The target was a DNA-binding response regulator from Runella, possibly a single domain of it.

Target sequence: MINTIIVDDHTLFNNGLCLILNESHQFNVIEQVYDSRQAYSKCFLLRPALVILDYNMPYLNGLEVTKQIKALPYGCKVVVVSMYADGKELSLLQEIGVDGYVAKTTASPLLVDALSRTLKGERLFITDTFGKTVASENKQQLTKRETQVLELEQEQYTTLQIASALALSVYTVETHQKNIRQKMNIK

Starting minibinder sequence: QELIFPEEYFKNFSPKEAKGMMEGMEIDMTELIKNIKDPKLKKQYQKQWKKMKKQMERVLKKLEQ

The predicted pose of the binder on its target:
């Protein structure tokens, strides 16, 4: 059973998702968070394997909270749920390393399946009620920055040279390199 | 169990993100410490939380510059 935290200020959806996940016998919802400011602290204290996170919330939105949680050192998987697919929001989430994105209108069996596949390392972006994805293939779904990093690696640039060329920190380049390797299944 | 706040992980946060994190951490740490029954352990956690809060405040001040 996968220890899971739900972060969503919409009480009915938060409670409904909690029931769906617990009835699946695959997930254990250890905490329901209704205030986005507590998402980081709950993850810091409880160390869930999975966080399911609304995008539009008061105080901090899903992008801001994803950034906070991905800064934790223990590799928490983050799946954002949203009422509306927005290409700009999805691109920003992908850049900061979100693990999945699912429309709130997605049918419960498809949502549970998407979460299970995300935990196995698939990055799924389900944008409609019928489970259509926009970014199902790892190589095909490299971000703009990841593509730039990969191109420079293929030209034999070192990590330090890539950081200089793109005006990024070495840490940021290493993060992109890690994500590229995961998306391309390369060691 | 030791509470560790590695400041380098948060250098890319906006002031809004850092402040929101501090507000949520205050709520949760206050409740956690309140519920500790062992007075020795409670005092240990109070001390660690005070130290961690100072670190978080330094990070916020750097980000607001």

Every structure and outcome described here came from a model's prediction, and none from an experiment.

## Mutant 1: L3P and D28S

The L3P/D28S mutant was expected to bind far more weakly than the parent sequence, the best design so far, and was discarded. The binder's L3, in a loop, had only grazed target F44. D28, in the binder's second helix, had hydrogen-bonded to target Q38 and S41 and formed a salt bridge with K42. The mutant could not be placed reliably on the target. Serine lacks aspartate's charge and proline restricts the backbone, so either substitution could have been responsible.

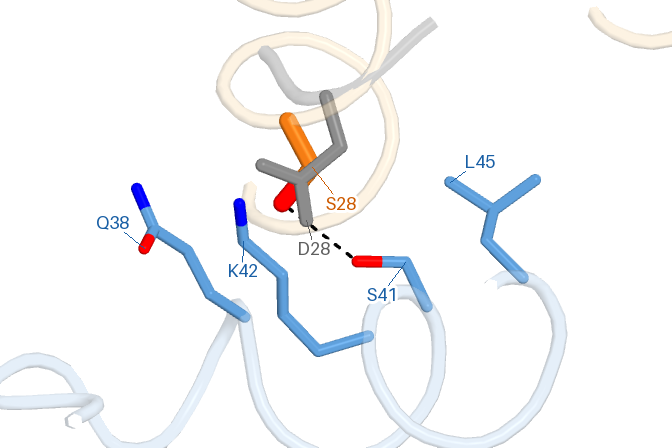
D28S beside target Q38, S41, K42 and L45, with the old side chain in gray, the new one in orange and target residues in blue. Throughout, dashed lines are the polar contacts of just the one model drawn; the text counts only contacts that most of the models share.

## Mutant 2: E17Q

Engineered into the parent sequence, E17Q greatly loosened predicted binding and was dropped. E17, in the second helix, had lain against target E64 and K67, forming a salt bridge with K67 and a backbone hydrogen bond to Q68. Glutamine has nearly the same shape and removes the like charge next to E64, yet no dependable bound structure emerged. It probably gave up the attraction to K67 without offering enough in exchange.

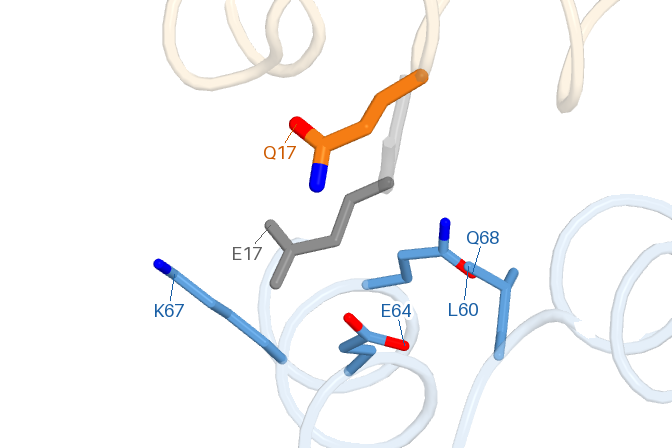
E17Q with target L60, E64, K67 and Q68.

## Mutant 3: K16S and G20K

Swapped in together, K16S and G20K severely impaired modelled binding, and neither was kept. K16, in the second helix, had hydrogen-bonded to the backbone of target Y59, rested on L60 and paired with E64. G20, a turn further along, had brushed target R37 and L60. The mutant's position on the target was uncertain. Serine may have been too short to replace K16, or the new lysine may have crowded the interface and repelled R37.

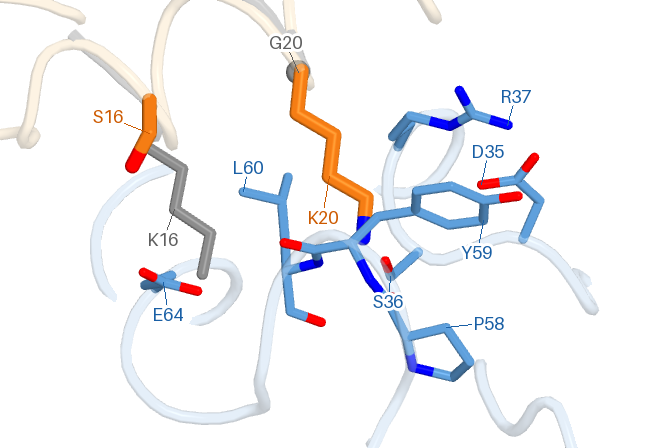
K16S and G20K laid onto the parent's pose, near target R37, Y59, L60 and E64.

## Mutant 4: P6H

I'd call P6H a predicted winner for binding, and this mutant became the parent sequence. Position 6 lay in a binder loop, where neither proline nor histidine made lasting contact with the target. The contacts therefore did not explain the gain, although removing proline may have let the loop settle differently.

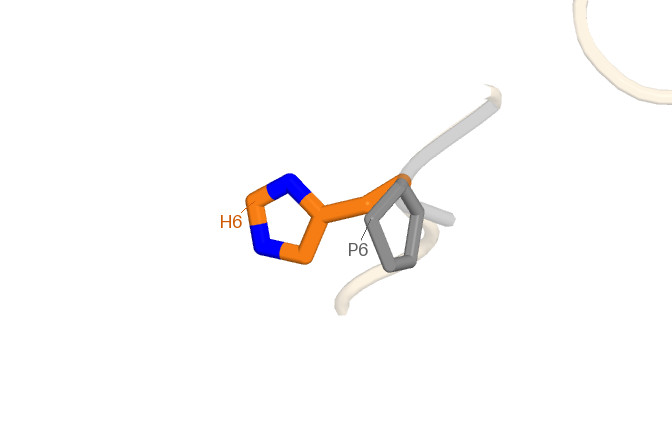
P6H, with no target residue close enough to be drawn.

## Mutant 5: L3M and M25L

According to the model, L3M with M25L likely diminished binding, so the parent sequence stayed. Binder L3 had only skimmed target F44 and L45, whereas M3 settled against F44. In the second helix, M25 had spanned target Y40, S41 and F44, but L25 reached only Y40 and S41. The shorter, branched leucine may have fitted this surface less well, though the substitutions were not tested separately.

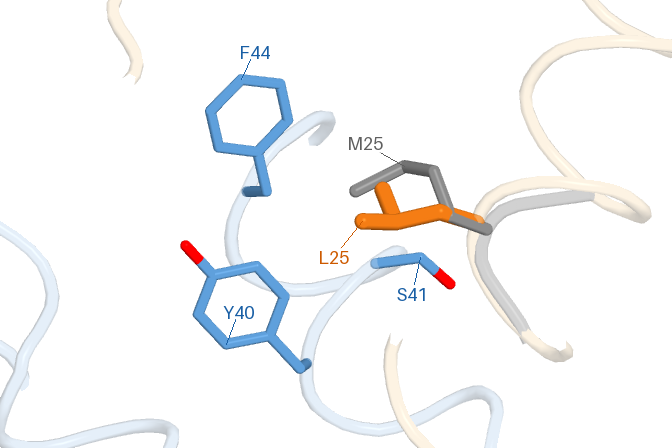
M25L with target Y40, S41 and F44.

## Mutant 6: M52L

The predicted affinity of the M52L mutant came out about even with that of the parent sequence, and methionine was retained. Both side chains reached from the binder's third helix to target F44. This contact apparently could be made equally well by either hydrophobic residue.

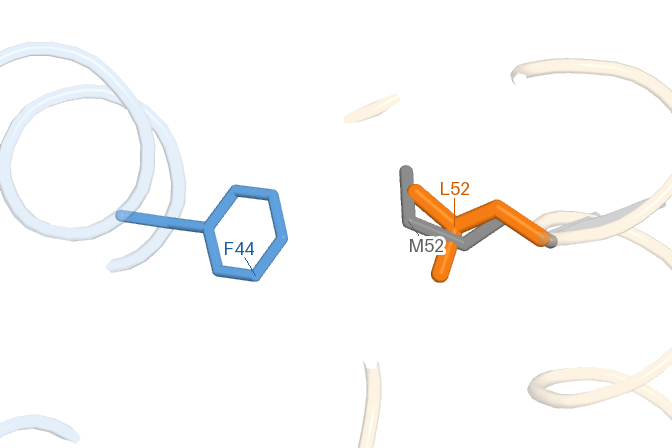
M52L with target F44.

## Mutant 7: M21Y and E23K

One would have expected the M21Y/E23K mutant to bind much more weakly than the parent sequence, and it was set aside. In the second helix, M21 had lain on target Y40, and E23 had formed a salt bridge with target R37. The model found no convincing arrangement for the mutant complex. A rigid tyrosine may not have fitted where methionine could bend, and lysine would have brought a positive charge toward R37.

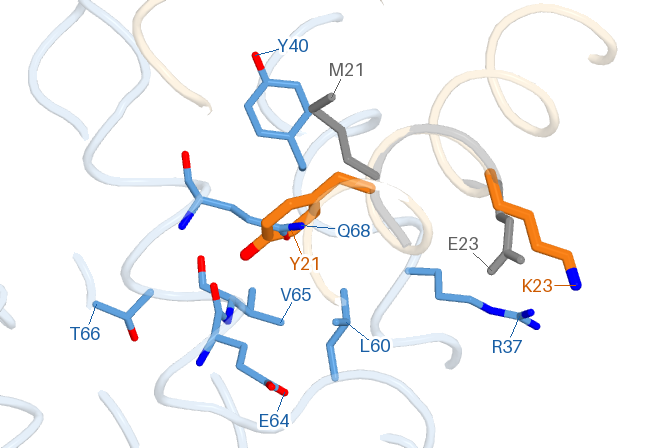
M21Y and E23K laid onto the parent's pose, near target R37, Y40, L60, E64 and Q68.

## Mutant 8: F10M and E17Y

Built into the parent sequence, F10M and E17Y sharply loosened computed binding and were not carried forward. F10, in the first helix, had rested against target Y40, while E17 had supplied the salt bridge to target K67. With no trustworthy structure for the mutant, the cause remained open. It had lost both an aromatic partner for Y40 and a charge partner for K67.

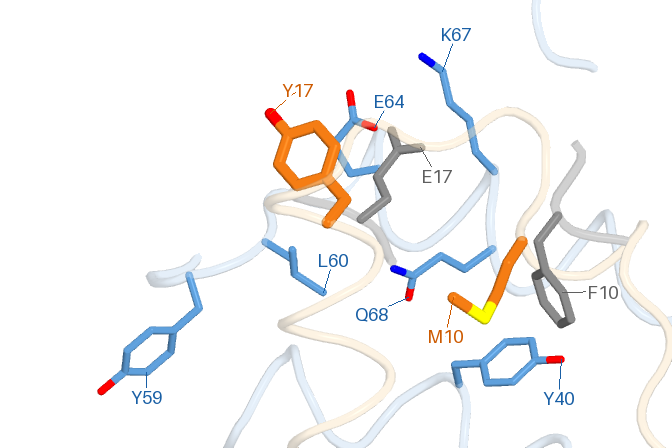
F10M and E17Y with target Y40, L60, E64, K67 and Q68.

## Mutant 9: F13M and K16F

Swapping in F13M and K16F badly impaired predicted binding, leaving the parent sequence unchanged. The binder's loop residue F13 had covered target K67, Q68 and A71, but methionine kept only Q68. F16 lay against target Y59 and L60, yet could make neither lysine's hydrogen bond nor its salt bridge to E64.

The effects spread. Binder Y9 left target P73, N12 lost its backbone hydrogen bond to target K67, and E17 no longer lay against K67. New contacts from binder F10, E17 and M21 to target A71, L60 and Q68, respectively, apparently did not compensate.

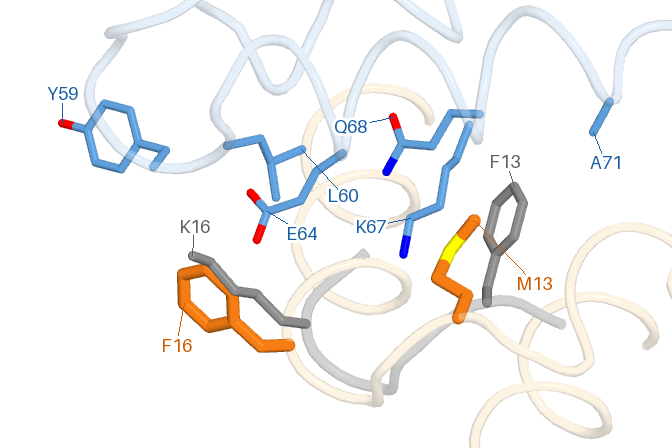
F13M and K16F with target Y59, L60, E64, K67, Q68 and A71.

## Mutant 10: Y9K and L32Y

I'd count Y9K with L32Y as a win for modelled binding, and both entered the parent sequence. In the first helix, Y9 had rested on target P73. K9 instead lay along A71 and hydrogen-bonded to the backbone of L72, a role suited to lysine's long chain and terminal amine. In the second helix, the larger Y32 sat against target L45, which leucine had scarcely reached.

Binder H6 now took over P73 and F10 reached A71, while E23 lost its close fit against target R37 but kept the salt bridge. Either substitution, or both, could have supplied the gain.

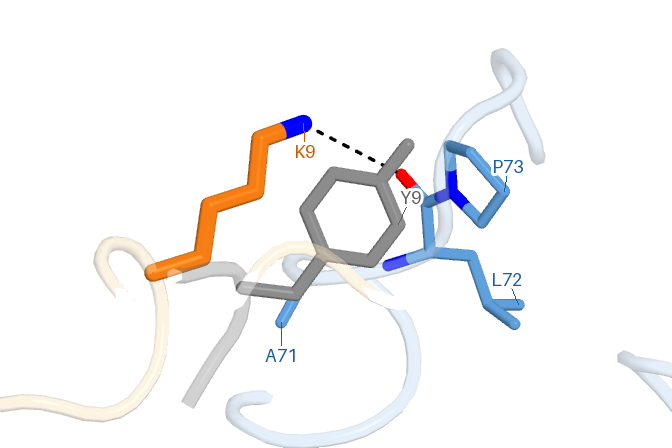
Y9K with target A71, L72 and P73.

## Mutant 11: L3F and A18M

By the model's account, L3F with A18M likely enhanced binding, and this mutant became the parent sequence. Binder L3 by now lay against target F44, and F3 kept that contact, perhaps benefiting from its broader aromatic surface. Position 18, in the second helix, had no persistent target contact before or after, so any effect was probably indirect. Binder M21 also reached target Q68, while K16 no longer pressed against E64 but retained their salt bridge. Neither substitution could be credited alone.

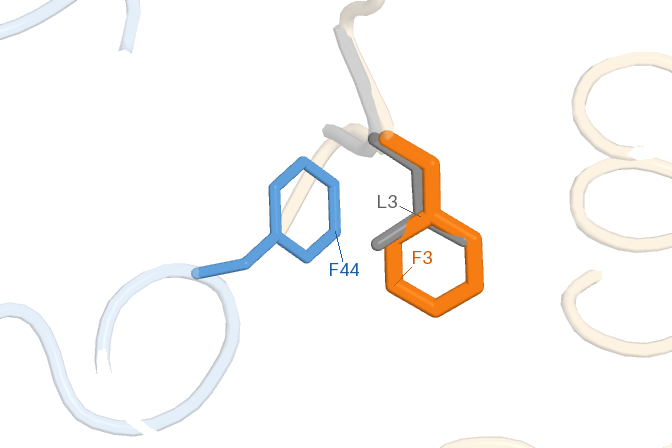
L3F with target F44.

## Mutant 12: E17Y and E23D

The computed affinity of the E17Y/E23D mutant came out roughly level with that of the parent sequence, and it was not adopted. Y17 gave up the salt bridge to target K67, but lay against L60 and E64 and kept the backbone hydrogen bond to Q68. The shorter D23 no longer reached target R37. Binder N12 lost its hydrogen bond to K67, and K16 its bonds to Y59 and E64.

The contacts did not readily explain why so many losses were tolerated, though the ring's packing may have compensated. E17Y had also appeared in mutant 8, with a different parent and partner substitution, so its effect may have depended on context.

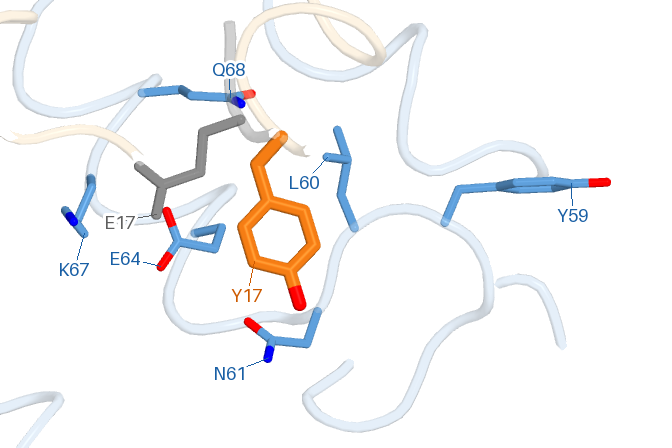
E17Y with target Y59, L60, E64, K67 and Q68.

## Mutant 13: K16A and M25N

The K16A/M25N mutant was expected to bind far less tightly than the parent sequence and was discarded. Binder K16 had engaged target Y59, L60 and E64, and M25 had covered Y40, S41 and F44. No reliable complex was obtained. Alanine lacks lysine's reach and charge, and asparagine is a short, polar partner for aromatic rings, so both could have contributed.

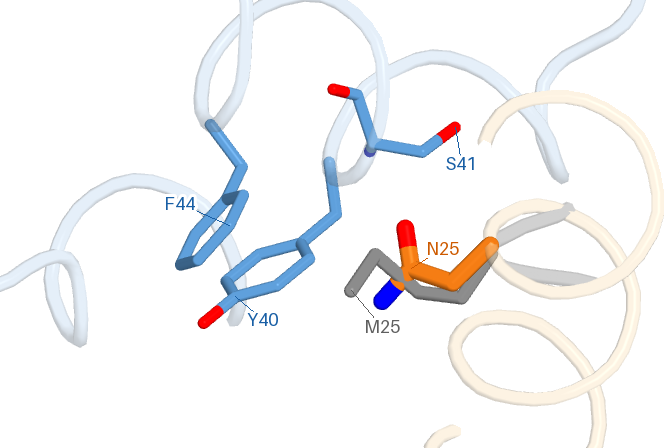
M25N laid onto the parent's pose, with target Y40, S41 and F44.

## Mutant 14: E17K

Introduced alone into the parent sequence, E17K greatly weakened predicted binding and was dropped. Where glutamate had engaged target E64, K67 and Q68, lysine held no stable contact. Binder N12 also lost its bond to K67, and K16 its bonds to Y59 and E64. Lysine might have paired with E64, but repulsion from K67 plausibly prevailed, and it lacked the ring that may have helped tyrosine.

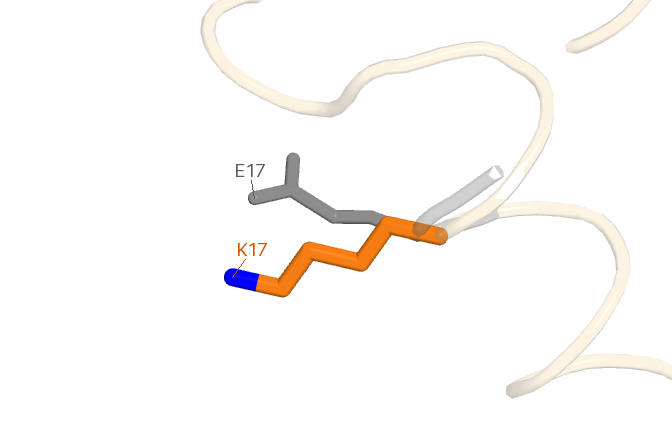
E17K with the old binder laid onto the new pose and no target residue close enough to be drawn.

## Mutant 15: M29D

Swapped into the parent sequence, M29D impaired modelled binding and was not kept. M29, in the second helix, had covered target F44 and L45, whereas aspartate held neither. Binder G24 lost its backbone hydrogen bond to target S41, and M25 came away from Y40 and S41. Added contacts from binder F3, K16 and E23 to target R47, E64 and R37, respectively, did not make up the loss. A short, charged side chain probably suited this hydrophobic patch poorly.

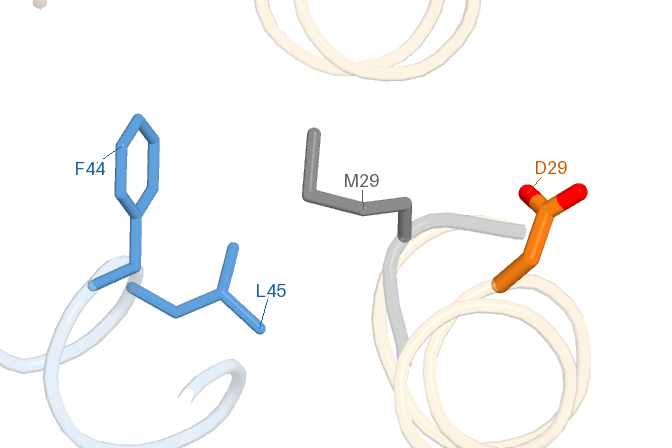
M29D with target F44 and L45.

## The resulting design

The best design was mutant 11, which carried L3F, P6H, Y9K, A18M and L32Y. It was predicted to bind far better than the starting sequence, with a confidently modelled interface.

Final sequence: QEFIFHEEKFKNFSPKEMKGMMEGMEIDMTEYIKNIKDPKLKKQYQKQWKKMKKQMERVLKKLEQ

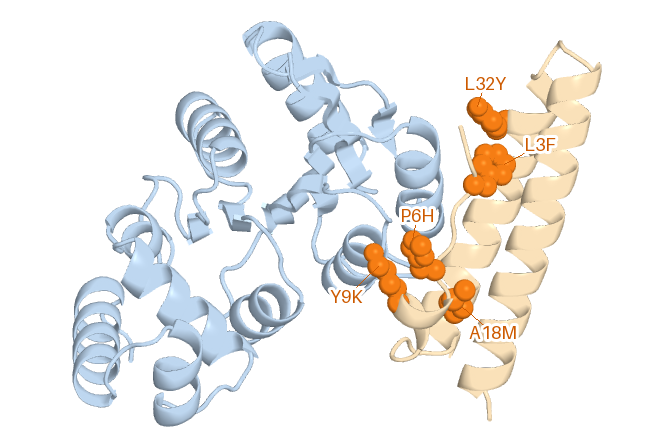
The whole final complex, with the target in pale blue, the binder in pale orange and side chains that differ from the start as orange spheres.

The predictions favored hydrophobic cover for target Y40, F44 and L45, supplied by aromatic residues at binder positions 3, 10 and 32 and methionines at 21, 25 and 29. Position 52 accepted methionine or leucine. Toward target K67 through P73, they favored a design with F13, K9 and H6, although histidine's benefit had appeared before it made any steady contact.

Around these contacts, the favored designs matched the target's charges: binder K16 with target E64, E17 with K67, and D28 with K42. The pairing of binder E23 with target R37 seemed more dispensable, and tyrosine at 17 was tolerated alongside D23.

The clearest substitutions to avoid were glutamine or lysine at 17 and aspartate at 29, each unfavorable on its own. Replacing F10, F13, K16, M21, M25 or D28 also accompanied weaker predicted binding, but always with a second substitution, so the case for keeping each was less direct.